The binder covers a largely helical surface of its target, a Crp/Fnr family transcriptional regulator from Pseudomonadota, where hydrophobic side chains lie among polar and charged ones. It is an 88-residue minibinder that meets this surface with its first and third helices. None of these binders has been made or assayed, and all structures and outcomes are computed.

Target sequence: MNPNPISADERRLLKRLRALGPAERETLLAFADFLAARAEPSSRPPAVAREPRPVPRPEQESVVGAIKRLSQSYDMLERDVLLHETSALMSAHVLQGRSAHAVIDELEALFARHYHDYRARIAAQD

Starting binder: NSSSSSSSKRLLKALIKLIIQQLFEIFDAMAEEEEEEEEEEAEAAMAGLSELEREIESEARRGDLSPEQRRNYEQALQILRYVKRELR

Modelled complex:
Amino acid sequence: MNPNPISADERRLLKRLRALGPAERETLLAFADFLAARAEPSSRPPAVAREPRPVPRPEQESVVGAIKRLSQSYDMLERDVLLHETSALMSAHVLQGRSAHAVIDELEALFARHYHDYRARIAAQD
Amino acid sequence: NSSSSSSSKRLLKALIKLIIQQLFEIFDAMAEEEEEEEEEEAEAAMAGLSELEREIESEARRGDLSPEQRRNYEQALQILRYVKRELR
Repeated sequence: MNPNPISADERRLLKRLRALGPAERETLLAFADFLAARAEPSSRPPAVAREPRPVPRPEQESVVGAIKRLSQSYDMLERDVLLHETSALMSAHVLQGRSAHAVIDELEALFARHYHDYRARIAAQD
Repeated sequence: NSSSSSSSKRLLKALIKLIIQQLFEIFDAMAEEEEEEEEEEAEAAMAGLSELEREIESEARRGDLSPEQRRNYEQALQILRYVKRELR
């Protein structure tokens, strides 16, 4: 069964896996298991949500500057989940003439919403 | 069976997403580097934006584009040039 929401890297990996013989496939899967075990957090402490770094919002700021500030403050957020909405806001500013101030307010709200979702995911891991 | 308008909107959205993806990569790299390494990484990332600009310019000049597709490439260039200006 091919899951609909798979990334380009996942598609490439599956293609390579299908082309391998059985012994090489087992080796690849063992290496993936090894890497996954290294990536998992320690089981001793519970997972702790990272906090945004406090970065003051300047009085005058470009949309690009706001994206820089927000990405530095919310460094725990997956960029892929932000990508679609950030792209739409950039288009609204550059192509549709929405003010930087209004777009930056929406960027703030966007990052804050995704942070709350991140927090909820961490909290669900009891 | 996609319409040309729907297909053109998907192209523009994909191009803008590539630009924003590059922007996130630049800022993530800058946050992790020391001053000297930061300069080299920032220059490499800016080169990535310039390469993307050249690719979009080449695509915008192809003779097999609809007028809407050409406008979409030009709009993506408008955003990319704005981003490059703001990063200077």

Each mutant is built on and compared with the template, the best design so far. All mutations are in the binder.

What does Gln78Arg do in helix 3, where the glutamine touches target Val94 and Leu95 and hydrogen-bonds to the Val94 backbone? Predicted binding is essentially unchanged, and the template stays. Arginine keeps the hydrogen bond and the Leu95 contact, so either long polar side chain seems adequate.

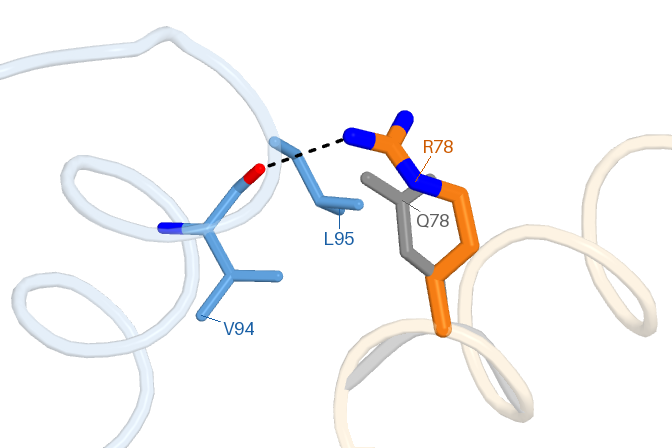
Gln78Arg beside target Val94 and Leu95, with the old side chain gray, the new one orange and target residues blue. Each close-up shows one of several predicted models, with close polar atoms joined by dashes; only those that persist from model to model count as bonds in the text.

How do Ile16Val and Val83Ile fare together, when the original residues rest on target Ser87 and Met90, respectively? Predicted affinity increases, and this mutant becomes the template. Both residues keep their partners, while binder Leu23 loses target Val64. A larger side chain may fit Met90 more snugly, but the contacts show no clear cause, and neither mutation can be credited alone.

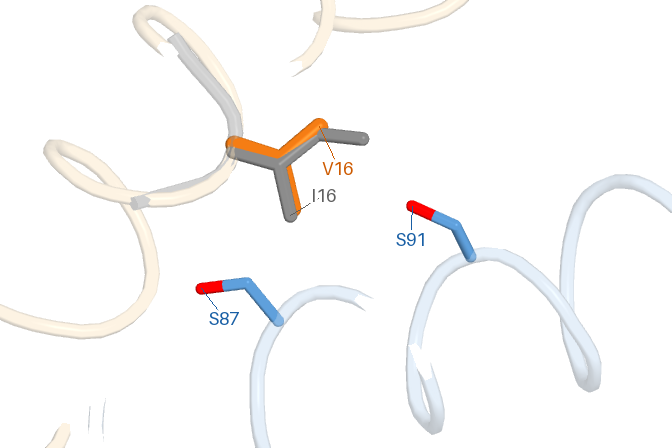
Ile16Val near target Ser87 and Ser91.

What follows from Lys17Ile and Glu36Thr in helix 1, where the lysine touches target Leu83 and His84, hydrogen-bonding to the latter, and the glutamate has no stable partner? The pair is favored by the calculation and joins the template. Ile17 touches the same residues without the hydrogen bond, and Thr36 makes no lasting contact. A nonpolar neighbor plausibly suits Leu83 better than a charged one, although Thr36 may contribute.

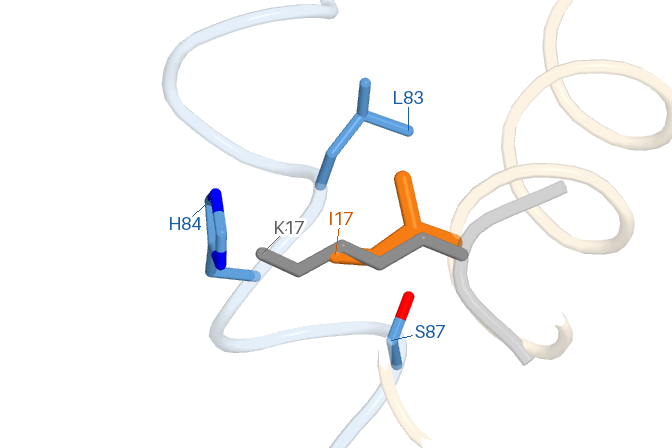
Lys17Ile near target Leu83, His84 and Ser87.

What about Tyr82Ile, replacing a ring that lies against target Val64, Met90, His93 and Val94 and hydrogen-bonds to His93? This mutant is predicted to bind worse and is set aside. Isoleucine reaches only Val94, and binder Glu86 also loses its hydrogen bond to target Ser62. A short aliphatic side chain probably cannot replace both the ring's broad surface and its hydroxyl.

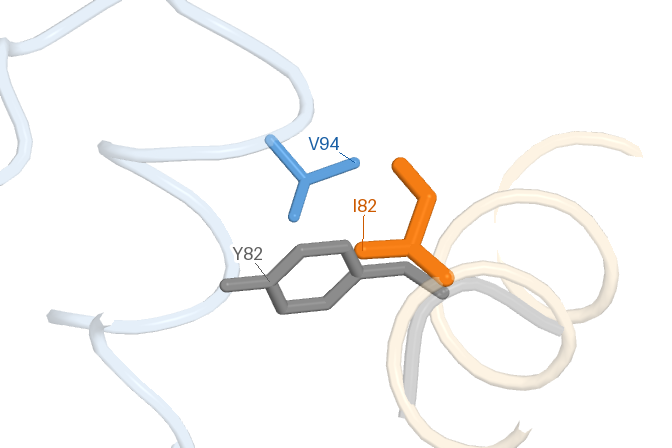
Tyr82Ile beside target Val94.

How does the interface respond to Phe27Gly, at a helix 1 residue that contacts target Val64, Ile67 and Lys68? Predicted affinity decreases, so Phe27 stays. Glycine only grazes target Ser71, and new contacts elsewhere, including binder Leu23 with Val64, do not compensate. The likely cost is lost hydrophobic cover, perhaps compounded by glycine's tendency to destabilize helices.

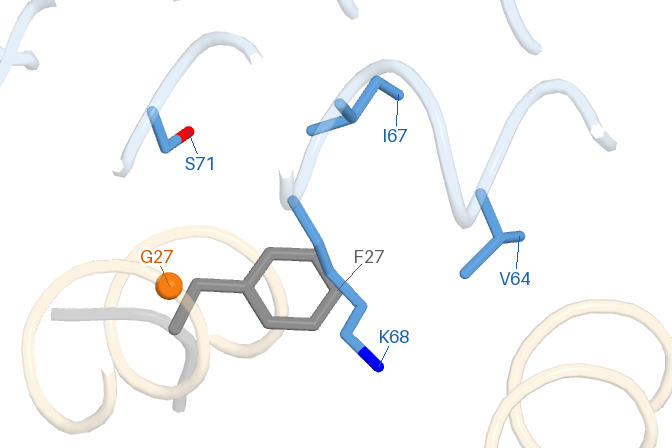
Phe27Gly with target Val64, Ile67, Lys68 and Ser71.

What happens with Ile20Ala and Gln75Lys, when the isoleucine sits among target Leu83, Thr86, Ser87 and Met90 and the glutamine touches target Leu95? Predicted binding is sharply reduced, and neither is kept. Lys75 still reaches Leu95, but Ala20 loses Leu83 and Thr86, and binder Tyr82 loses Met90. An underfilled site at position 20 is the likelier cause, though the added charge could share the blame.

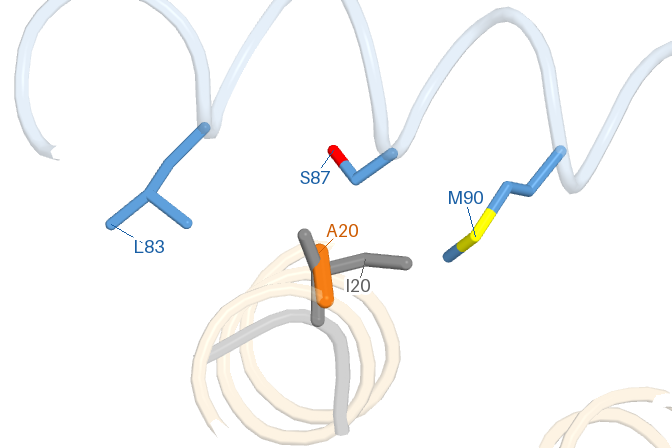
Ile20Ala near target Leu83, Ser87 and Met90.

What is the effect of Phe24Trp, where the helix 1 phenylalanine nestles among target Ile67, Ser71, Arg79, Leu82, Leu83, Thr86 and Phe111? The mutation is predicted to be harmful and is dropped. Tryptophan hydrogen-bonds to Ser71 but gives up Ile67, Thr86 and Phe111. The larger ring apparently cannot settle into this mostly hydrophobic pocket in the same way.

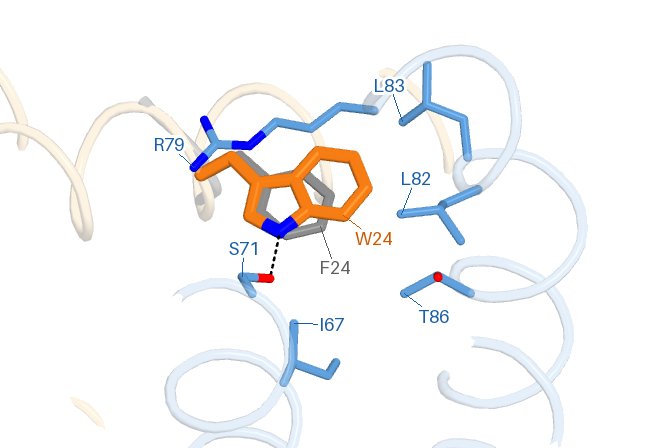
Phe24Trp among target Ile67, Ser71, Arg79, Leu82, Leu83 and Thr86.

How do Leu12Ile and Asp28Ile work out, given that the leucine just brushes target Leu95 and the aspartate forms a salt bridge with target Arg79? The calculation disfavors the pair, leaving the template as it is. Ile12 has no stable partner, Ile28 touches Arg79 without pairing with its charge, and binder Phe24 loses target Phe111. The missing salt bridge is a plausible cause, although it is not tested separately.

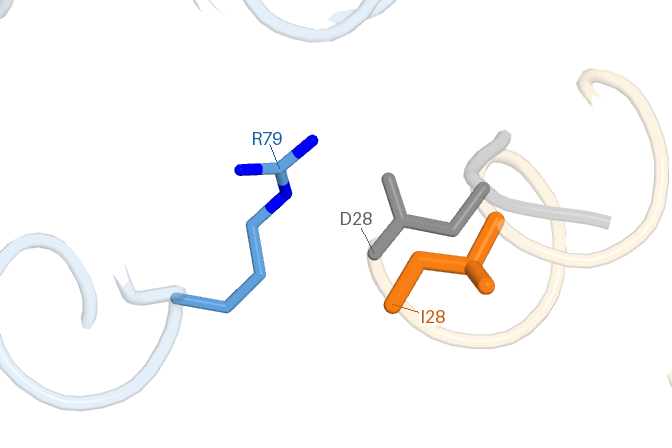
Asp28Ile beside target Arg79.

What does Ile20Tyr bring to the site formed by target Leu83, Thr86, Ser87 and Met90? Predicted affinity falls, and isoleucine is retained. Tyrosine gains target Ile67 and a hydrogen bond to Thr86 but loses Met90. The binder also shifts, and its Phe24 loses target Leu82 and Leu83. The ring seems too bulky to fit without disturbing its neighbors.

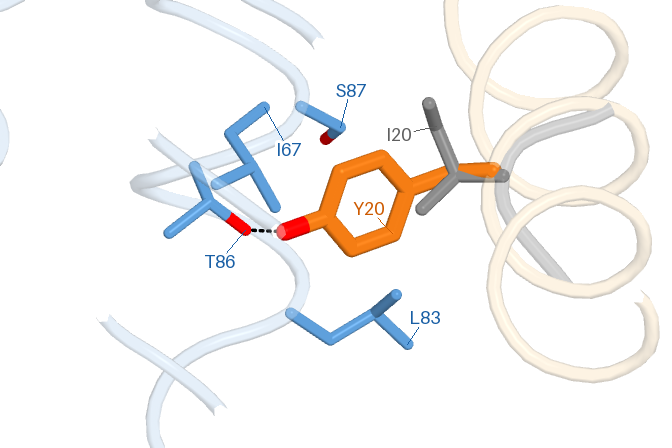
Ile20Tyr with target Ile67, Leu83, Thr86 and Ser87.

What comes of Phe24Leu and Leu87Arg, which alter the ring in the pocket around target Leu82 and Phe111 and a helix 3 residue resting on target Val64? The mutant is predicted to bind much worse and is discarded. Leu24 retains only target Arg79, and Arg87 scarcely reaches Val64. Leucine probably leaves the pocket unfilled, while arginine brings charge to a nonpolar spot; their shares cannot be separated.

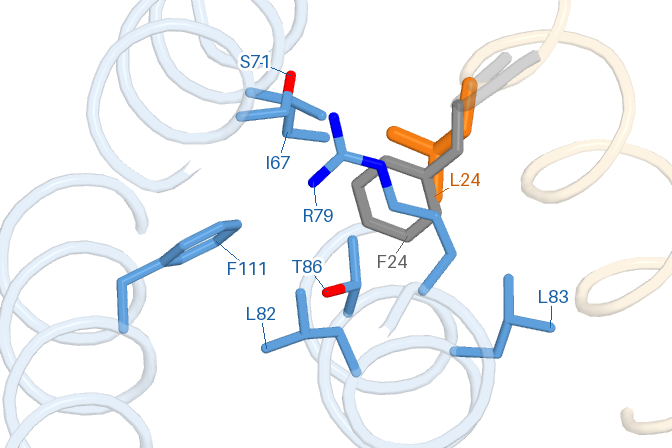
Phe24Leu with target Ile67, Arg79, Leu82, Leu83, Thr86 and Phe111.

How does helix 3 respond to Tyr82Leu and Ile83Val, when both current residues touch target Met90 and the tyrosine also contacts target Val64, His93 and Val94? Predicted binding is reduced, so the template stands. Leu82 keeps only Val94, and Val83 trades Met90 for Val64. A new salt bridge between binder Asp28 and target Arg11 does not make up the difference. The resemblance to Tyr82Ile points to the lost ring and its His93 hydrogen bond, though Val83 may matter too.

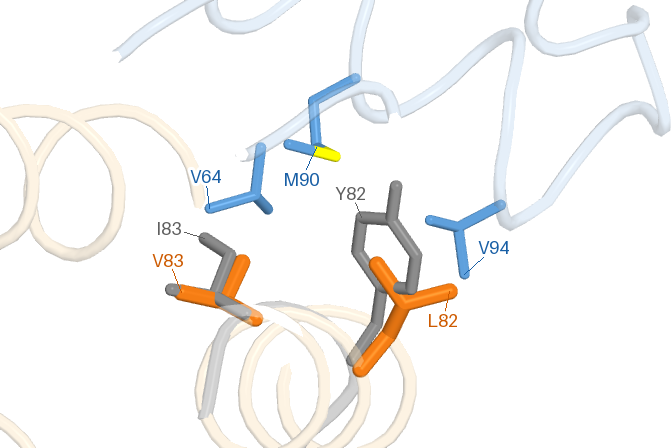
Tyr82Leu and Ile83Val near target Val64, Met90 and Val94.

What does Glu37Gly do in the loop after helix 1, where the glutamate has no lasting contact with the target? Predicted affinity increases greatly, and the mutant becomes the template. Glycine has no partner either. Binder Gln21 gains target Leu83, but that also happens in several disfavored mutants, so the contacts do not explain the result. Glycine may let the loop turn with less strain.

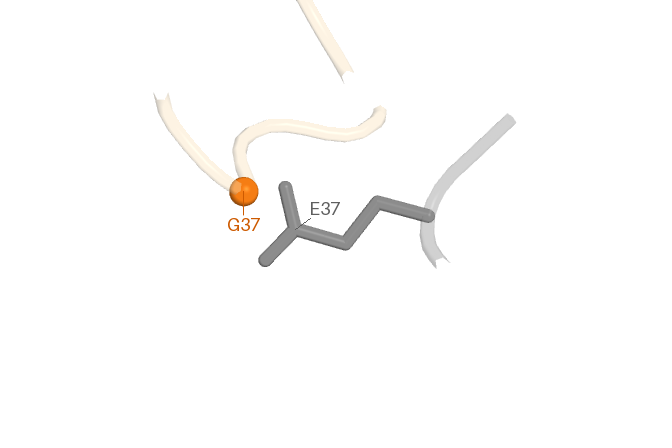
Glu37Gly, with no target residue close enough to be drawn.

What about Ile17Thr with Phe27Trp, where in this template the isoleucine touches target Leu83 and the phenylalanine touches target Ile67 and Lys68? The combination is predicted to be harmful and is not adopted. Thr17 adds a hydrogen bond to target Ser87, and Trp27 adds target Val64. However, binder Ile20, Leu23 and Phe24 lose target Thr86, Ile67 and Leu82, respectively. Either mutation might be unsettling the packing along helix 1.

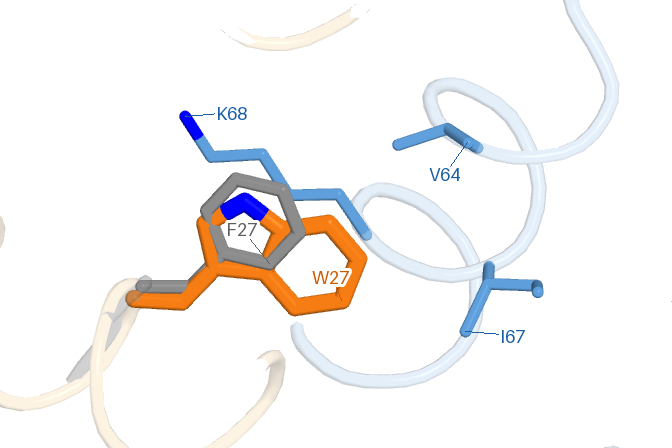
Phe27Trp beside target Val64, Ile67 and Lys68.

How do Ile20Met and Glu32Asp compare with an isoleucine lying on target Leu83, Thr86, Ser87 and Met90 and a glutamate with no regular partner? Predicted affinity stays about level, and the template is kept. Met20 holds all but Leu83, while Asp32 forms a salt bridge with target Arg11. Flexible methionine seems to fit the site, unless the new bridge masks a small cost.

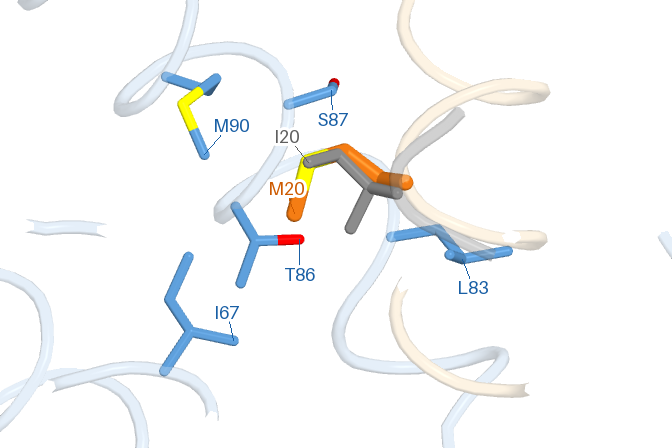
Ile20Met among target Ile67, Leu83, Thr86, Ser87 and Met90.

What is the result of Ala42Val, at a helix 2 position without stable target contacts? It is predicted to be harmless but brings no gain, so it is not carried forward. Valine also stays clear of the target, which probably explains the indifference.

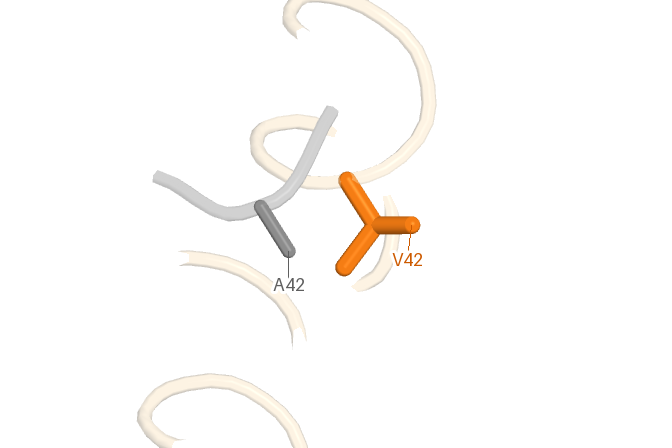
Ala42Val, with no target residue near enough to show.

What happens with Glu38Ile and Glu40Asn, when the first glutamate, in the loop, grazes target Arg16 and the second, in helix 2, has no steady partner? The calculation shows no real preference, and the template remains. Neither new residue holds on to the target, suggesting that these charges contribute little.

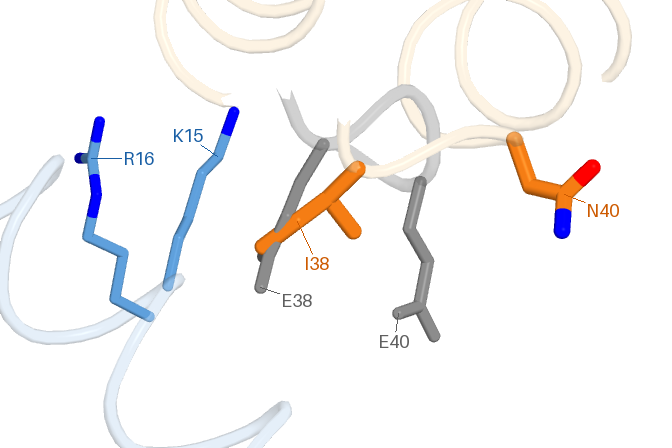
Glu38Ile and Glu40Asn, with target Lys15 and Arg16.

How do Gln21Glu and Gln75Ile fare, replacing glutamines that touch target Leu83 and Leu95, respectively? Predicted binding is about the same, and neither is adopted. Both contacts persist, but Glu21 puts a negative charge near target Asp80, and binder Gln78 loses Leu95. These positions may be tolerant, or better nonpolar contact from Ile75 may offset the repulsion.

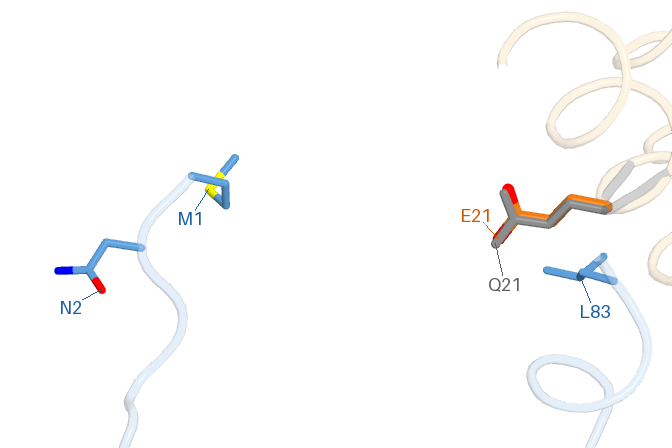
Gln21Glu near target Met1, Asn2 and Leu83.

What do Ile20Thr and Glu40Asp do, one against target Leu83, Thr86, Ser87 and Met90, the other without a lasting partner? They are predicted to be harmless, with no gain to displace the template. Thr20 keeps all but Met90, and Asp40 remains free of the target. Threonine branches like isoleucine, so moderate size may matter more here than strict hydrophobicity.

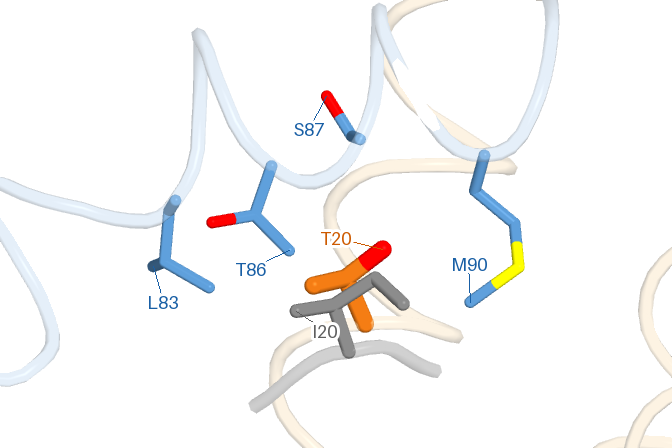
Ile20Thr among target Leu83, Thr86, Ser87 and Met90.

The best design overall carries Ile16Val, Lys17Ile, Glu36Thr, Glu37Gly and Val83Ile. It is predicted to bind far better than the starting binder, and its interface is modelled with confidence.

Final binder: NSSSSSSSKRLLKALVILIIQQLFEIFDAMAEEEETGEEEEAEAAMAGLSELEREIESEARRGDLSPEQRRNYEQALQILRYIKRELR

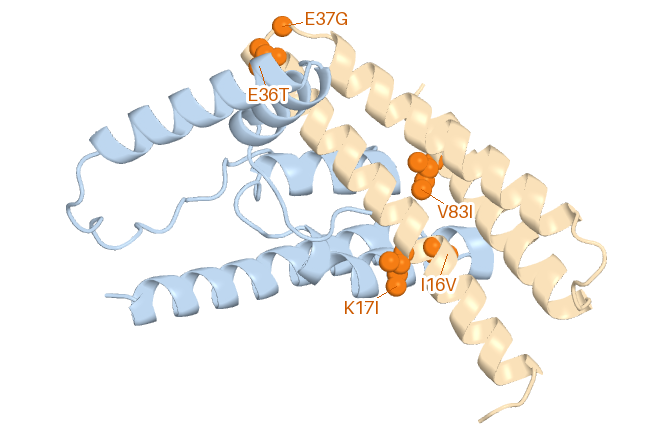
The final complex, with the target pale blue, the binder pale orange and side chains that differ from the start as orange spheres.

The predictions favor a binder anchored by aromatic side chains: Phe24 in the pocket lined by target Leu82, Leu83, Thr86 and Phe111, Phe27 over target Ile67 and Lys68, and Tyr82 across target Val64, Met90 and Val94 with its hydrogen bond to His93. Position 20 appears to need a medium-sized side chain, with isoleucine, methionine and threonine all accommodated. On evidence from paired mutations, the calculation also favors Val16 by target Ser87, Ile17 on target Leu83, Ile83 on target Met90 and an acidic residue at position 28 facing target Arg79. Outside the interface, it strongly favors glycine at loop position 37.

The predictions argue against shrinking the aromatic anchors, enlarging the ring at position 24, or putting tyrosine at position 20. Alanine at 20 and tryptophan at 27 are also suspect, though each appears only alongside another mutation. On this surface, a new hydrogen bond is not expected to repay the loss of well-fitted hydrophobic packing.